# Side-chain replacements in a minibinder against dynein axonemal light chain 1

A surface that mixes exposed backbone, hydrocarbon and charge poses a difficult problem: a binder must cover the greasy groups while compensating the polar ones for the water they lose. The site on dynein axonemal light chain 1 was such a surface, with a short strand, neighbouring loops and a helix.

Target sequence: MKKLKILYMSNNLVKDWTEFVKLADLLCLEDLVFVGNPLEEKHFAENNWIEEATKRVPKLKKLDGTPVIKEDEEEEN

Starting binder, 75 residues: PIIPRVYVNLFRDKNGNLRARIIIIVDDDDLPDLRVEIDRTVTIKSQGKESLAEVLDHVDIETERAAEEYRRRRQ

Co-folded model of the target and the binder:
């Protein structure tokens, strides 16, 4: 029953977070290649692409060939 | 049971047509190699400014069709 969904959509024309957040509707999506979209290029230049993208689609395990290494969501004080 | 993986490559060809290559790969614990069971390329739209949501809906439909074909082949 485990479906692993890998989506490569590089070099498309997505430029707004409004469109990007729709990827969160893909409940099985874990590996995304998004490089070459205007949204990615803007935030890559700002050095925050991985952080901002994984905030919006937190299930991602890999983004643009980079493993998304997140500590557990548990907060330690 | 065998756990299939669904891989989708969404790309634009040289004419600007949006295409999806849908590949279903089976990772069988008893076999060391991955096996490609379905490899289907479909055209999502010819040219466009359709929203990402519309594109993803079409991809999901084609992905489900490919998964159903795989299940039928297995019985």
């Amino acid at each position: 029953m485990k479906k692993l969904k890998i989506l490569y959509m590089s070099n498309n024309l997505v430029k707004d977070w409004t469109e990007f957040v729709k990827l969160a509707d893909l409940l099985c999506l874990e590996d995304l290649v998004f490089v070459g979209n205007p949204l990615e290029e803007k935030h890559f230049a700002e050095n925050n692409w991985i952080e901002e993208a994984t905030k919006r689609v937190p299930k991602l395990k890999k983004l643009d060939g980079t493993p998304v290494i997140k500590e557990d969501e548990e907060e330690e004080n | 049971p065998i756990i299939p993986r669904v891989y989708v490559n969404l790309f634009r060809d040289k004419n600007g047509n949006l295409r999806a290559r849908i590949i279903i790969i089976v990772d069988d614990d008893d076999l060391p190699d991955l096996r490609v069971e379905i490899d289907r390329t479909v055209t999502i739209k010819s040219q466009g400014k359709e929203s990402l949501a519309e594109v993803l809906d079409h991809v999901d439909i084609e992905t489900e069709r490919a998964a159903e074909e795989y299940r039928r082949r297995r019985q």

All structures and binding effects described here were computed, and none of the binders was made or assayed.

Initially, V6, V8 and L10 of the binder's first strand formed backbone hydrogen bonds with the target strand at I6 and Y8. Binder helix residues L52, A53 and L56 lay against the target's helix and adjoining loops. Each round made several replacements in the parent, the best design so far, so individual effects could only be inferred.

## Round 1: Y to L at position 7, R to H at 12, L to H at 56

The variant was predicted to bind worse than the parent and could not be placed reliably. Binder Y7 had covered target I6 and Y8, and binder L56 had met target L23 and L26, whereas R12 was peripheral. Polar histidine may have been a poor partner for those leucines.

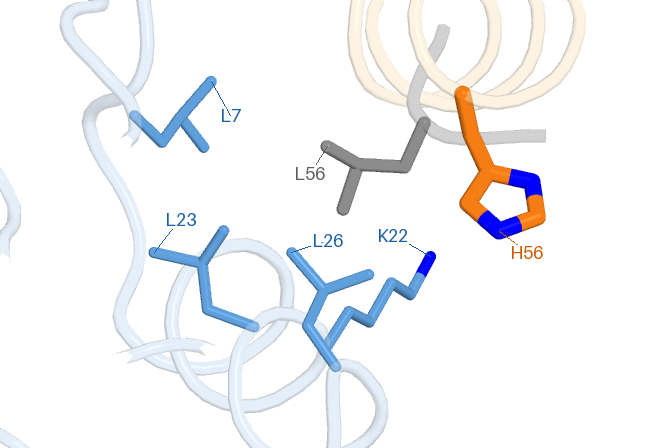
L to H at position 56, overlaid on the parent's pose, with the old side chain gray, the new orange, and target L7, K22, L23 and L26 blue. Dashes in these pictures mark polar contacts in a single prediction; only those that persist from model to model count as bonds in the text.

## Round 2: L to F at position 18, S to N at 51, L to T at 52

Predicted binding worsened, and no dependable pose emerged. Binder L18 and S51 had only grazed the target, but L52 had rested against target M9, E19 and L23. The shorter, more polar threonine probably covered that patch less well.

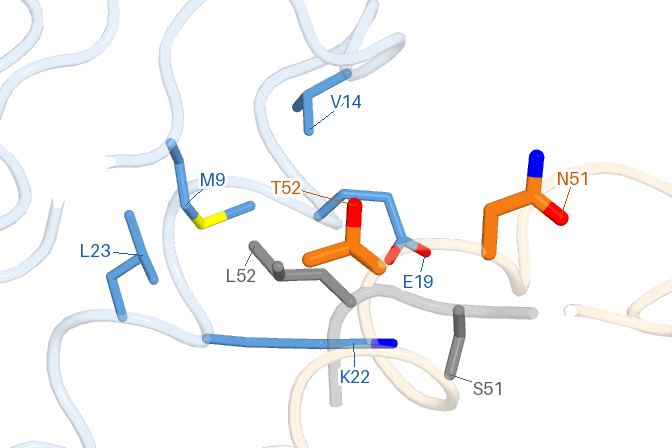
L to T at position 52 and S to N at 51, with target M9, V14, E19, K22 and L23.

## Round 3: L to I at position 10, G to N at 16, S to A at 46

Predicted binding was essentially unchanged, and the parent stayed. Binder residue 10 exchanged target Y8 and M9 for N12, while positions 16 and 46 remained uninvolved. The binder helix gained target M1 but lost packing against M9, L23 and L26, perhaps cancelling any benefit.

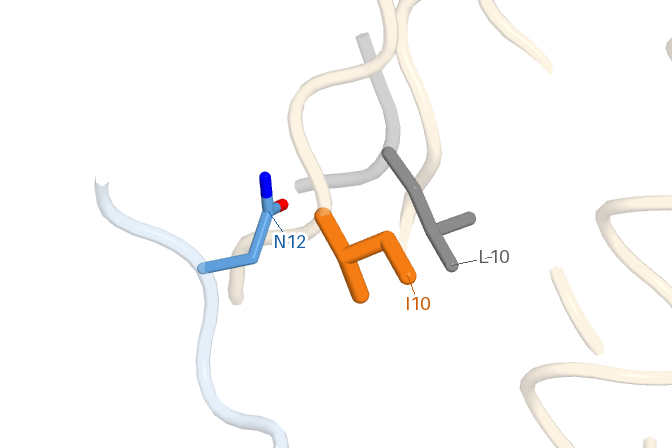
L to I at position 10 beside target N12, with the parent overlaid on the new pose.

## Round 4: V to I at position 6, L to R at 18, L to A at 52

This combination was predicted to bind worse. Its placement was uncertain, leaving the backbone bond between binder residue 6 and target I6 in doubt. Binder L18 had been marginal, whereas alanine at 52 removed most of a side chain that met target M9, E19 and L23, a plausible cost.

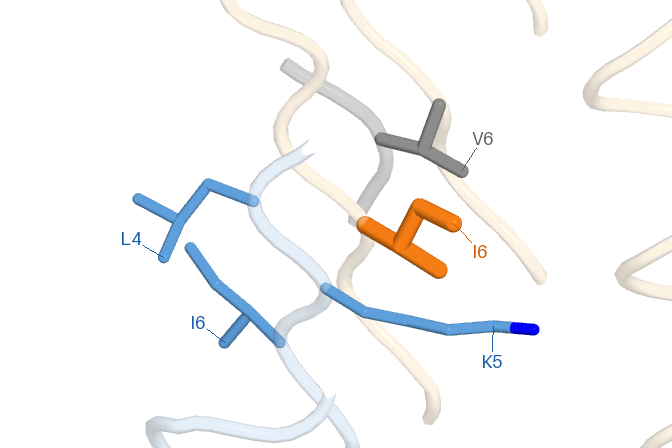
V to I at position 6, overlaid on the parent's pose near target L4, K5 and I6.

## Round 5: E to L at position 50, A to L at 67

The pair made little difference to predicted binding and was not kept. Binder loop residue 50 still found no steady partner, and helix residue L67 only brushed target K3. Binder D60 gained target M1, while binder L56 lost target L23.

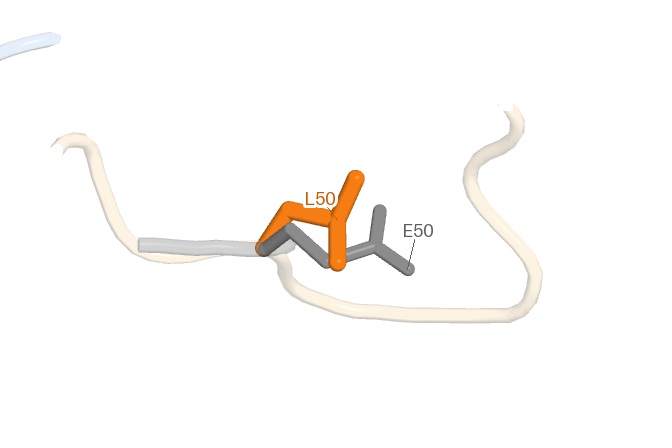
E to L at position 50, with no target residue near enough to draw.

## Round 6: P to S at position 1, V to A at 6, L to I at 10

The variant was predicted to bind better and became the parent. Binder A6 nestled against target L4 and made backbone bonds with both I6 and Y8, where valine had bonded only I6. Binder I10 moved to target N12, and binder P4 engaged target K3, L4 and K5, although binder L56 lost target L26. S1 made no lasting contact.

Since I10 had brought no net gain in round 3, alanine was the likelier contributor, its small size perhaps letting the strands pair along a longer stretch.

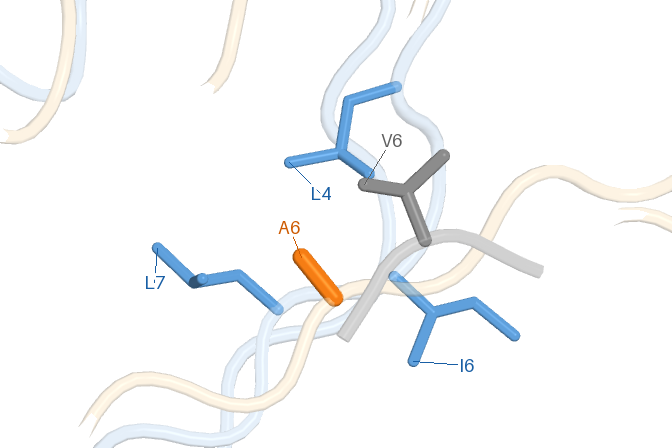
V to A at position 6 near target L4, I6 and L7, with the parent overlaid on the new pose.

## Round 7: I to F at position 3, R to L at 5, N to V at 9

These strand replacements worsened predicted binding. Binder residues 3 and 5 both left target I6, with L5 moving to target K5, while binder V9 settled on target Y8. The pose shifted and binder P4 lost its hold, suggesting that added hydrophobicity could not compensate for altered pairing.

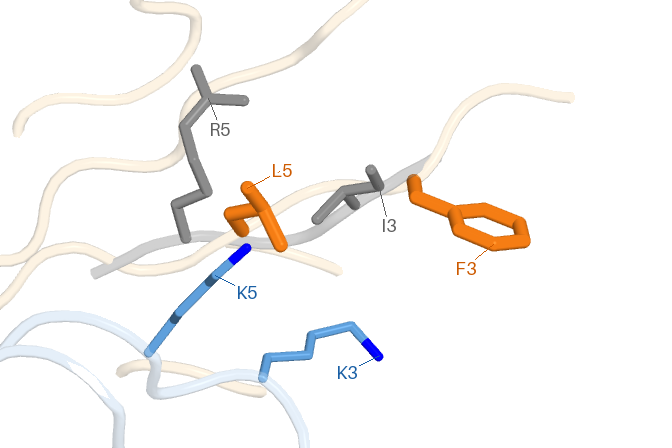
R to L at position 5 and I to F at 3 near target K3 and K5, with the parent overlaid.

## Round 8: A to W at position 6, A to W at 53, D to E at 60

Far worse binding was predicted. Binder W53 reached target K2 and D25 as well as K22, and E60 kept the contact with target K2. However, W6 lost alanine's backbone bonds and merely skimmed target I6 in a displaced pose. The indole was probably too bulky for close strand pairing.

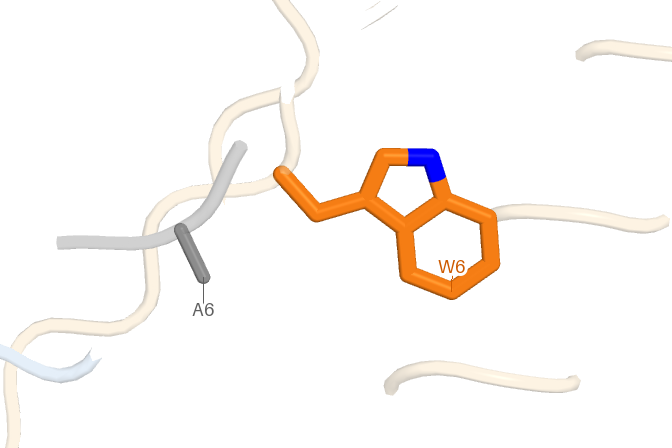
A to W at position 6, with the parent overlaid and no target residue near enough to draw.

## Round 9: A to V at position 6, V to Y at 8, D to W at 60

The design was predicted to bind far worse, and no credible arrangement was found. Binder A6 and V8 had supplied backbone bonds to target I6, Y8 and N12, while binder D60 had touched target K2. Enlarging all three may have crowded the interface.

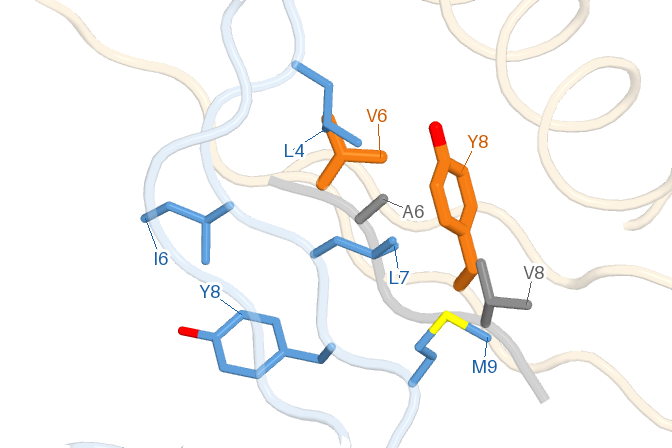
V to Y at position 8 and A to V at 6, overlaid on the parent's pose near target L4, I6, L7, Y8 and M9.

## Round 10: I to L at position 10, K to R at 49, A to G at 53

Modelled binding became worse. Binder L10 returned from target N12 to Y8 and M9, and binder A6 bonded target K3 and K5, suggesting that residue 10 helped set the strand alignment. R49 had no steady partner, and G53 lacked the methyl group that had met target K22.

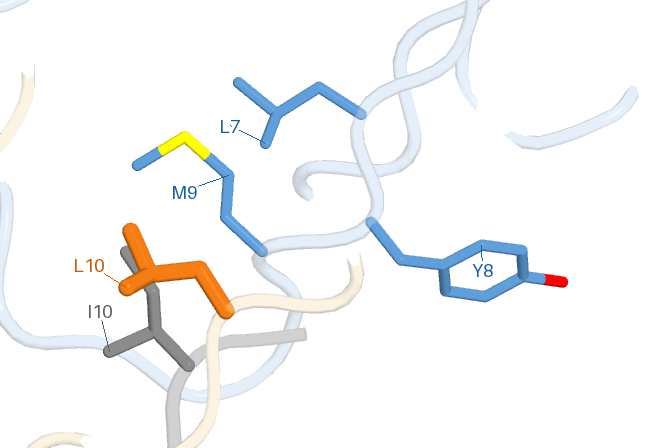
I to L at position 10 near target L7, Y8 and M9, with the parent overlaid.

## Round 11: Y to V at position 7, N to L at 9, E to V at 64

The prediction was for much worse binding. Binder V7 and L9 both lay against target Y8, previously covered by the binder's tyrosine, and V64 lost a faint contact with target M1. As in round 7, a hydrophobic residue 9 accompanied a shift that broke the bond from binder P4 to target K5.

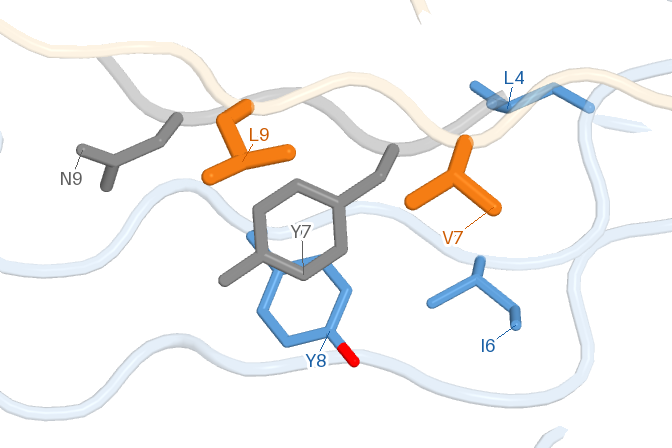
Y to V at position 7 and N to L at 9 near target L4, I6 and Y8, with the parent overlaid.

## Round 12: V to I at position 8, A to L at 67

Better binding was predicted, and both replacements were carried forward. Binder I8 kept its backbone bonds to target Y8 and N12 and added packing against L7. Binder L67 rested on target K3, presumably along the lysine's hydrocarbon stem. It had only brushed K3 in round 5, so its value may have depended on the newer pose.

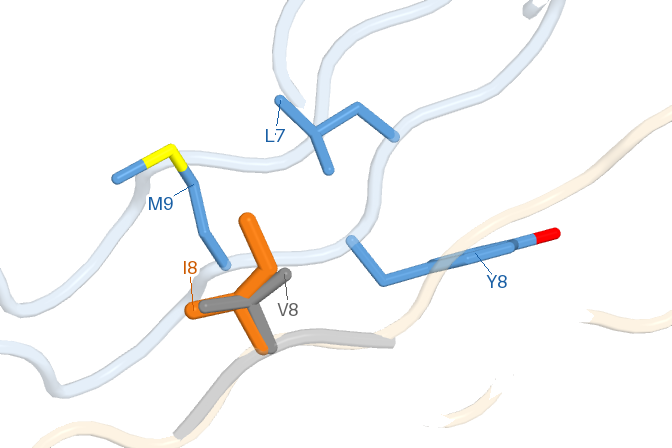
V to I at position 8, with target L7, Y8 and M9.

## Round 13: N to R at position 9, L to R at 56, V to L at 59

This variant was predicted to bind far worse. Binder residue 56 gave up target K22 and L23 for L26 and brought a positive charge near target K2, a likely repulsion. Binder R9 and L59 made only glancing contacts.

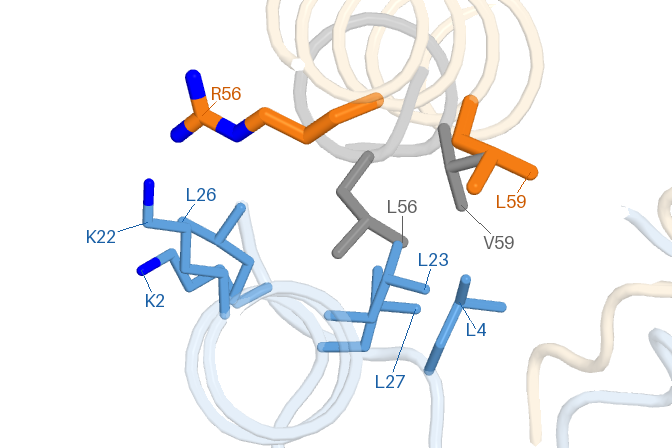
L to R at position 56 and V to L at 59, with target K2, L4, K22, L23, L26 and L27.

## Round 14: P to Q at position 4, R to H at 5, N to T at 9

Predicted binding worsened sharply. Binder P4 had lain along target K3, L4 and K5 and bonded the backbone of K5 and I6, whereas glutamine scarcely reached K3. Binder H5 moved from target I6 to K5, and T9 onto target Y8, consistent with a slipped strand.

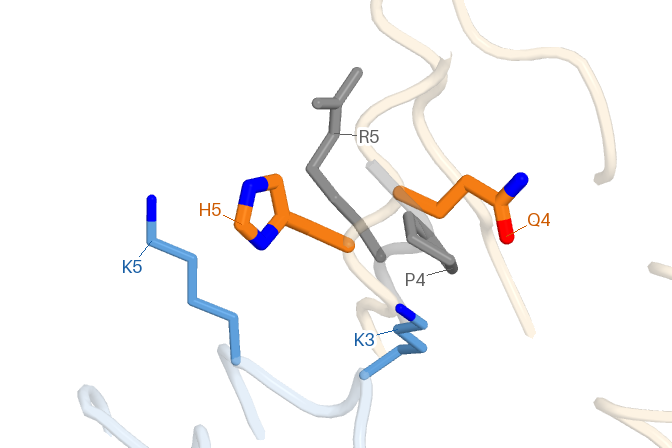
P to Q at position 4 and R to H at 5 near target K3 and K5, with the parent overlaid.

## Round 15: I to M at position 2, K to R at 49, E to S at 64

The result was worse predicted binding. All three original residues had touched the target only lightly. Binder R49 gained packing against target D16, M2 drifted from target K5, and binder P4 lost packing there too. These small changes did not clearly explain the outcome.

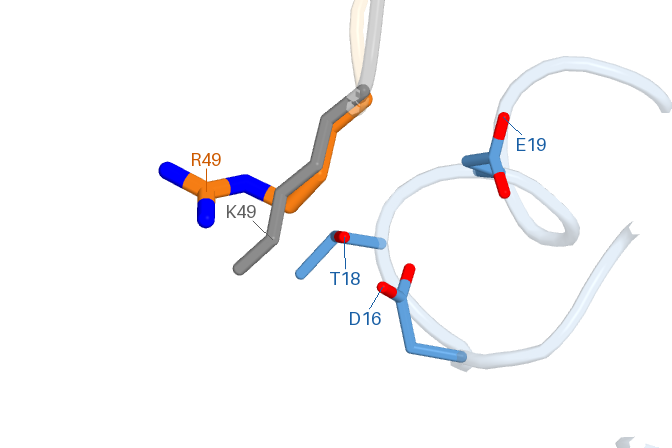
K to R at position 49, with target D16, T18 and E19.

## Round 16: P to N at position 4, K to R at 49, L to H at 52

Binding was predicted to be far worse. Yet binder N4 kept the backbone pairing, R49 formed a salt bridge with target D16, and H52 hydrogen-bonded target E19 while trading M9 for L13 and V14. The contacts did not account for the decline, though losing proline's rigidity or burying polar groups may have contributed.

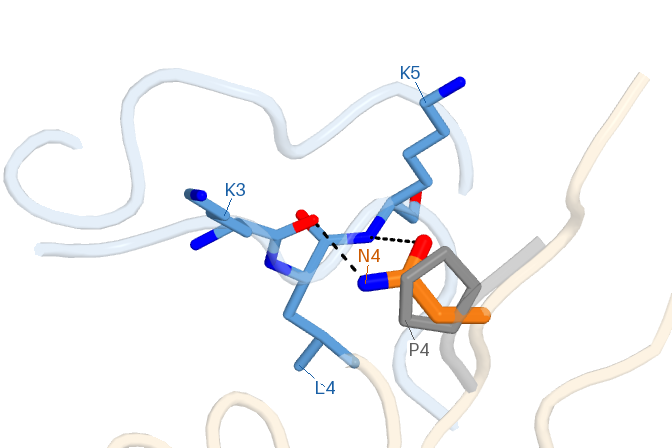
P to N at position 4, with target K3, L4 and K5.

## Round 17: I to V at position 8, D to E at 27, E to L at 50

This set was predicted to bind better and gave the next parent. Binder L50 covered target L13 and V14, where glutamate had only grazed K22. Binder V8 surrendered target L7 but kept its backbone bonds, and E27 stayed off the interface. Binder L52 exchanged target M9 for L23.

The new hydrophobic contact at 50 was the likeliest benefit. Its absence in round 5 suggested that it required a suitably positioned loop.

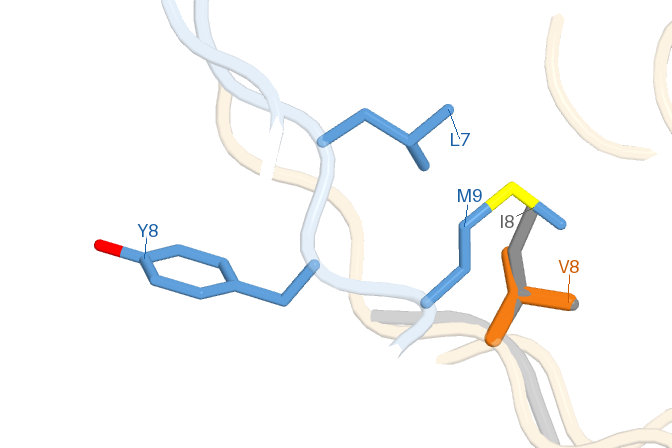
I to V at position 8, with target L7, Y8 and M9.

## Round 18: S to K at position 51, D to L at 57, D to M at 60

Worse binding was predicted. Binder M60 reached target L26, replacing faint contacts with M1 and K2, while K51 stayed marginal and L57 unengaged. The contacts offered no clear cause, but removing two acids and adding a lysine may have been unfavorable near the target's lysine-rich N-terminus.

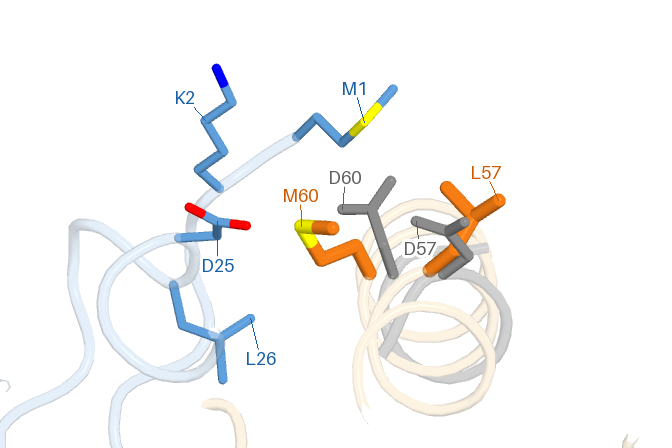
D to M at position 60 and D to L at 57, with target M1, K2, D25 and L26.

## Round 19: R to A at position 5, I to V at 10, L to F at 52

The variant was predicted to bind worse. Binder A5 still met target I6, and F52 added target M9 and V14 but lost the backbone bond to E19. The shorter V10 kept its bond to target N12 but no longer packed against N12 or L13. Either loss could have outweighed the added aromatic surface.

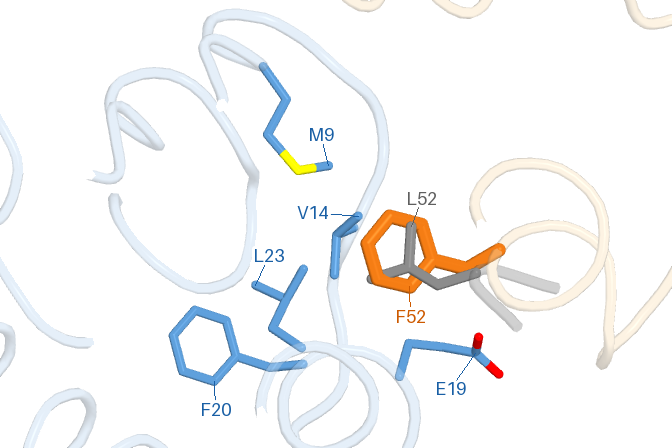
L to F at position 52, with target M9, V14, E19, F20 and L23.

## The resulting design and the target's preferences

The best design came from round 17 and was predicted to bind far better than the start. It carried P to S at position 1, V to A at 6, L to I at 10, D to E at 27, E to L at 50 and A to L at 67, and its interface was modelled with confidence.

Final sequence: SIIPRAYVNIFRDKNGNLRARIIIIVEDDDLPDLRVEIDRTVTIKSQGKLSLAEVLDHVDIETERALEEYRRRRQ

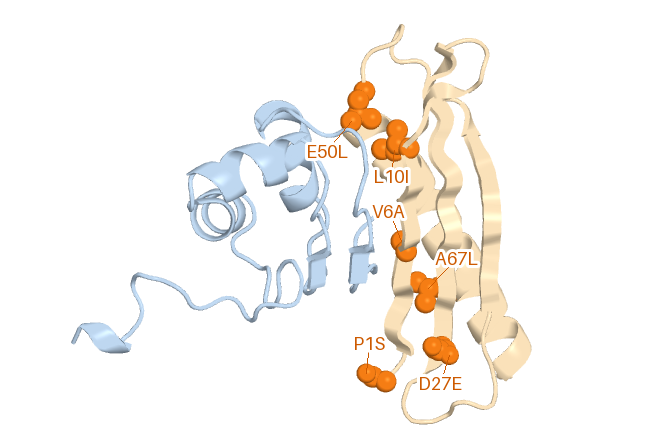
The final complex, with the target pale blue, the binder pale orange and side chains that differ from the start as orange spheres.

The predictions favored a binder strand hydrogen-bonded to target K5, I6, Y8 and N12. Its preferred residues were proline at 4, a small alanine at 6, valine or isoleucine at 8 and isoleucine at 10, with binder I3, R5 and Y7 covering target I6 and Y8. Around this strand they favored aliphatic packing: binder L50 on target L13 and V14, L52 on target E19 and L23, A53 and L56 around target K22 and L23, and L67 on target K3.

Although no replacement was examined alone, the predictions argued against aromatic bulk at binder positions 6 and 8, replacing P4 or N9, polar residues at 52 or 56, and stripping acids from the helix. Extra contacts, even a salt bridge, did not ensure better predicted binding. The favored designs kept the strand aligned and placed leucines where they could reach the target's hydrocarbon.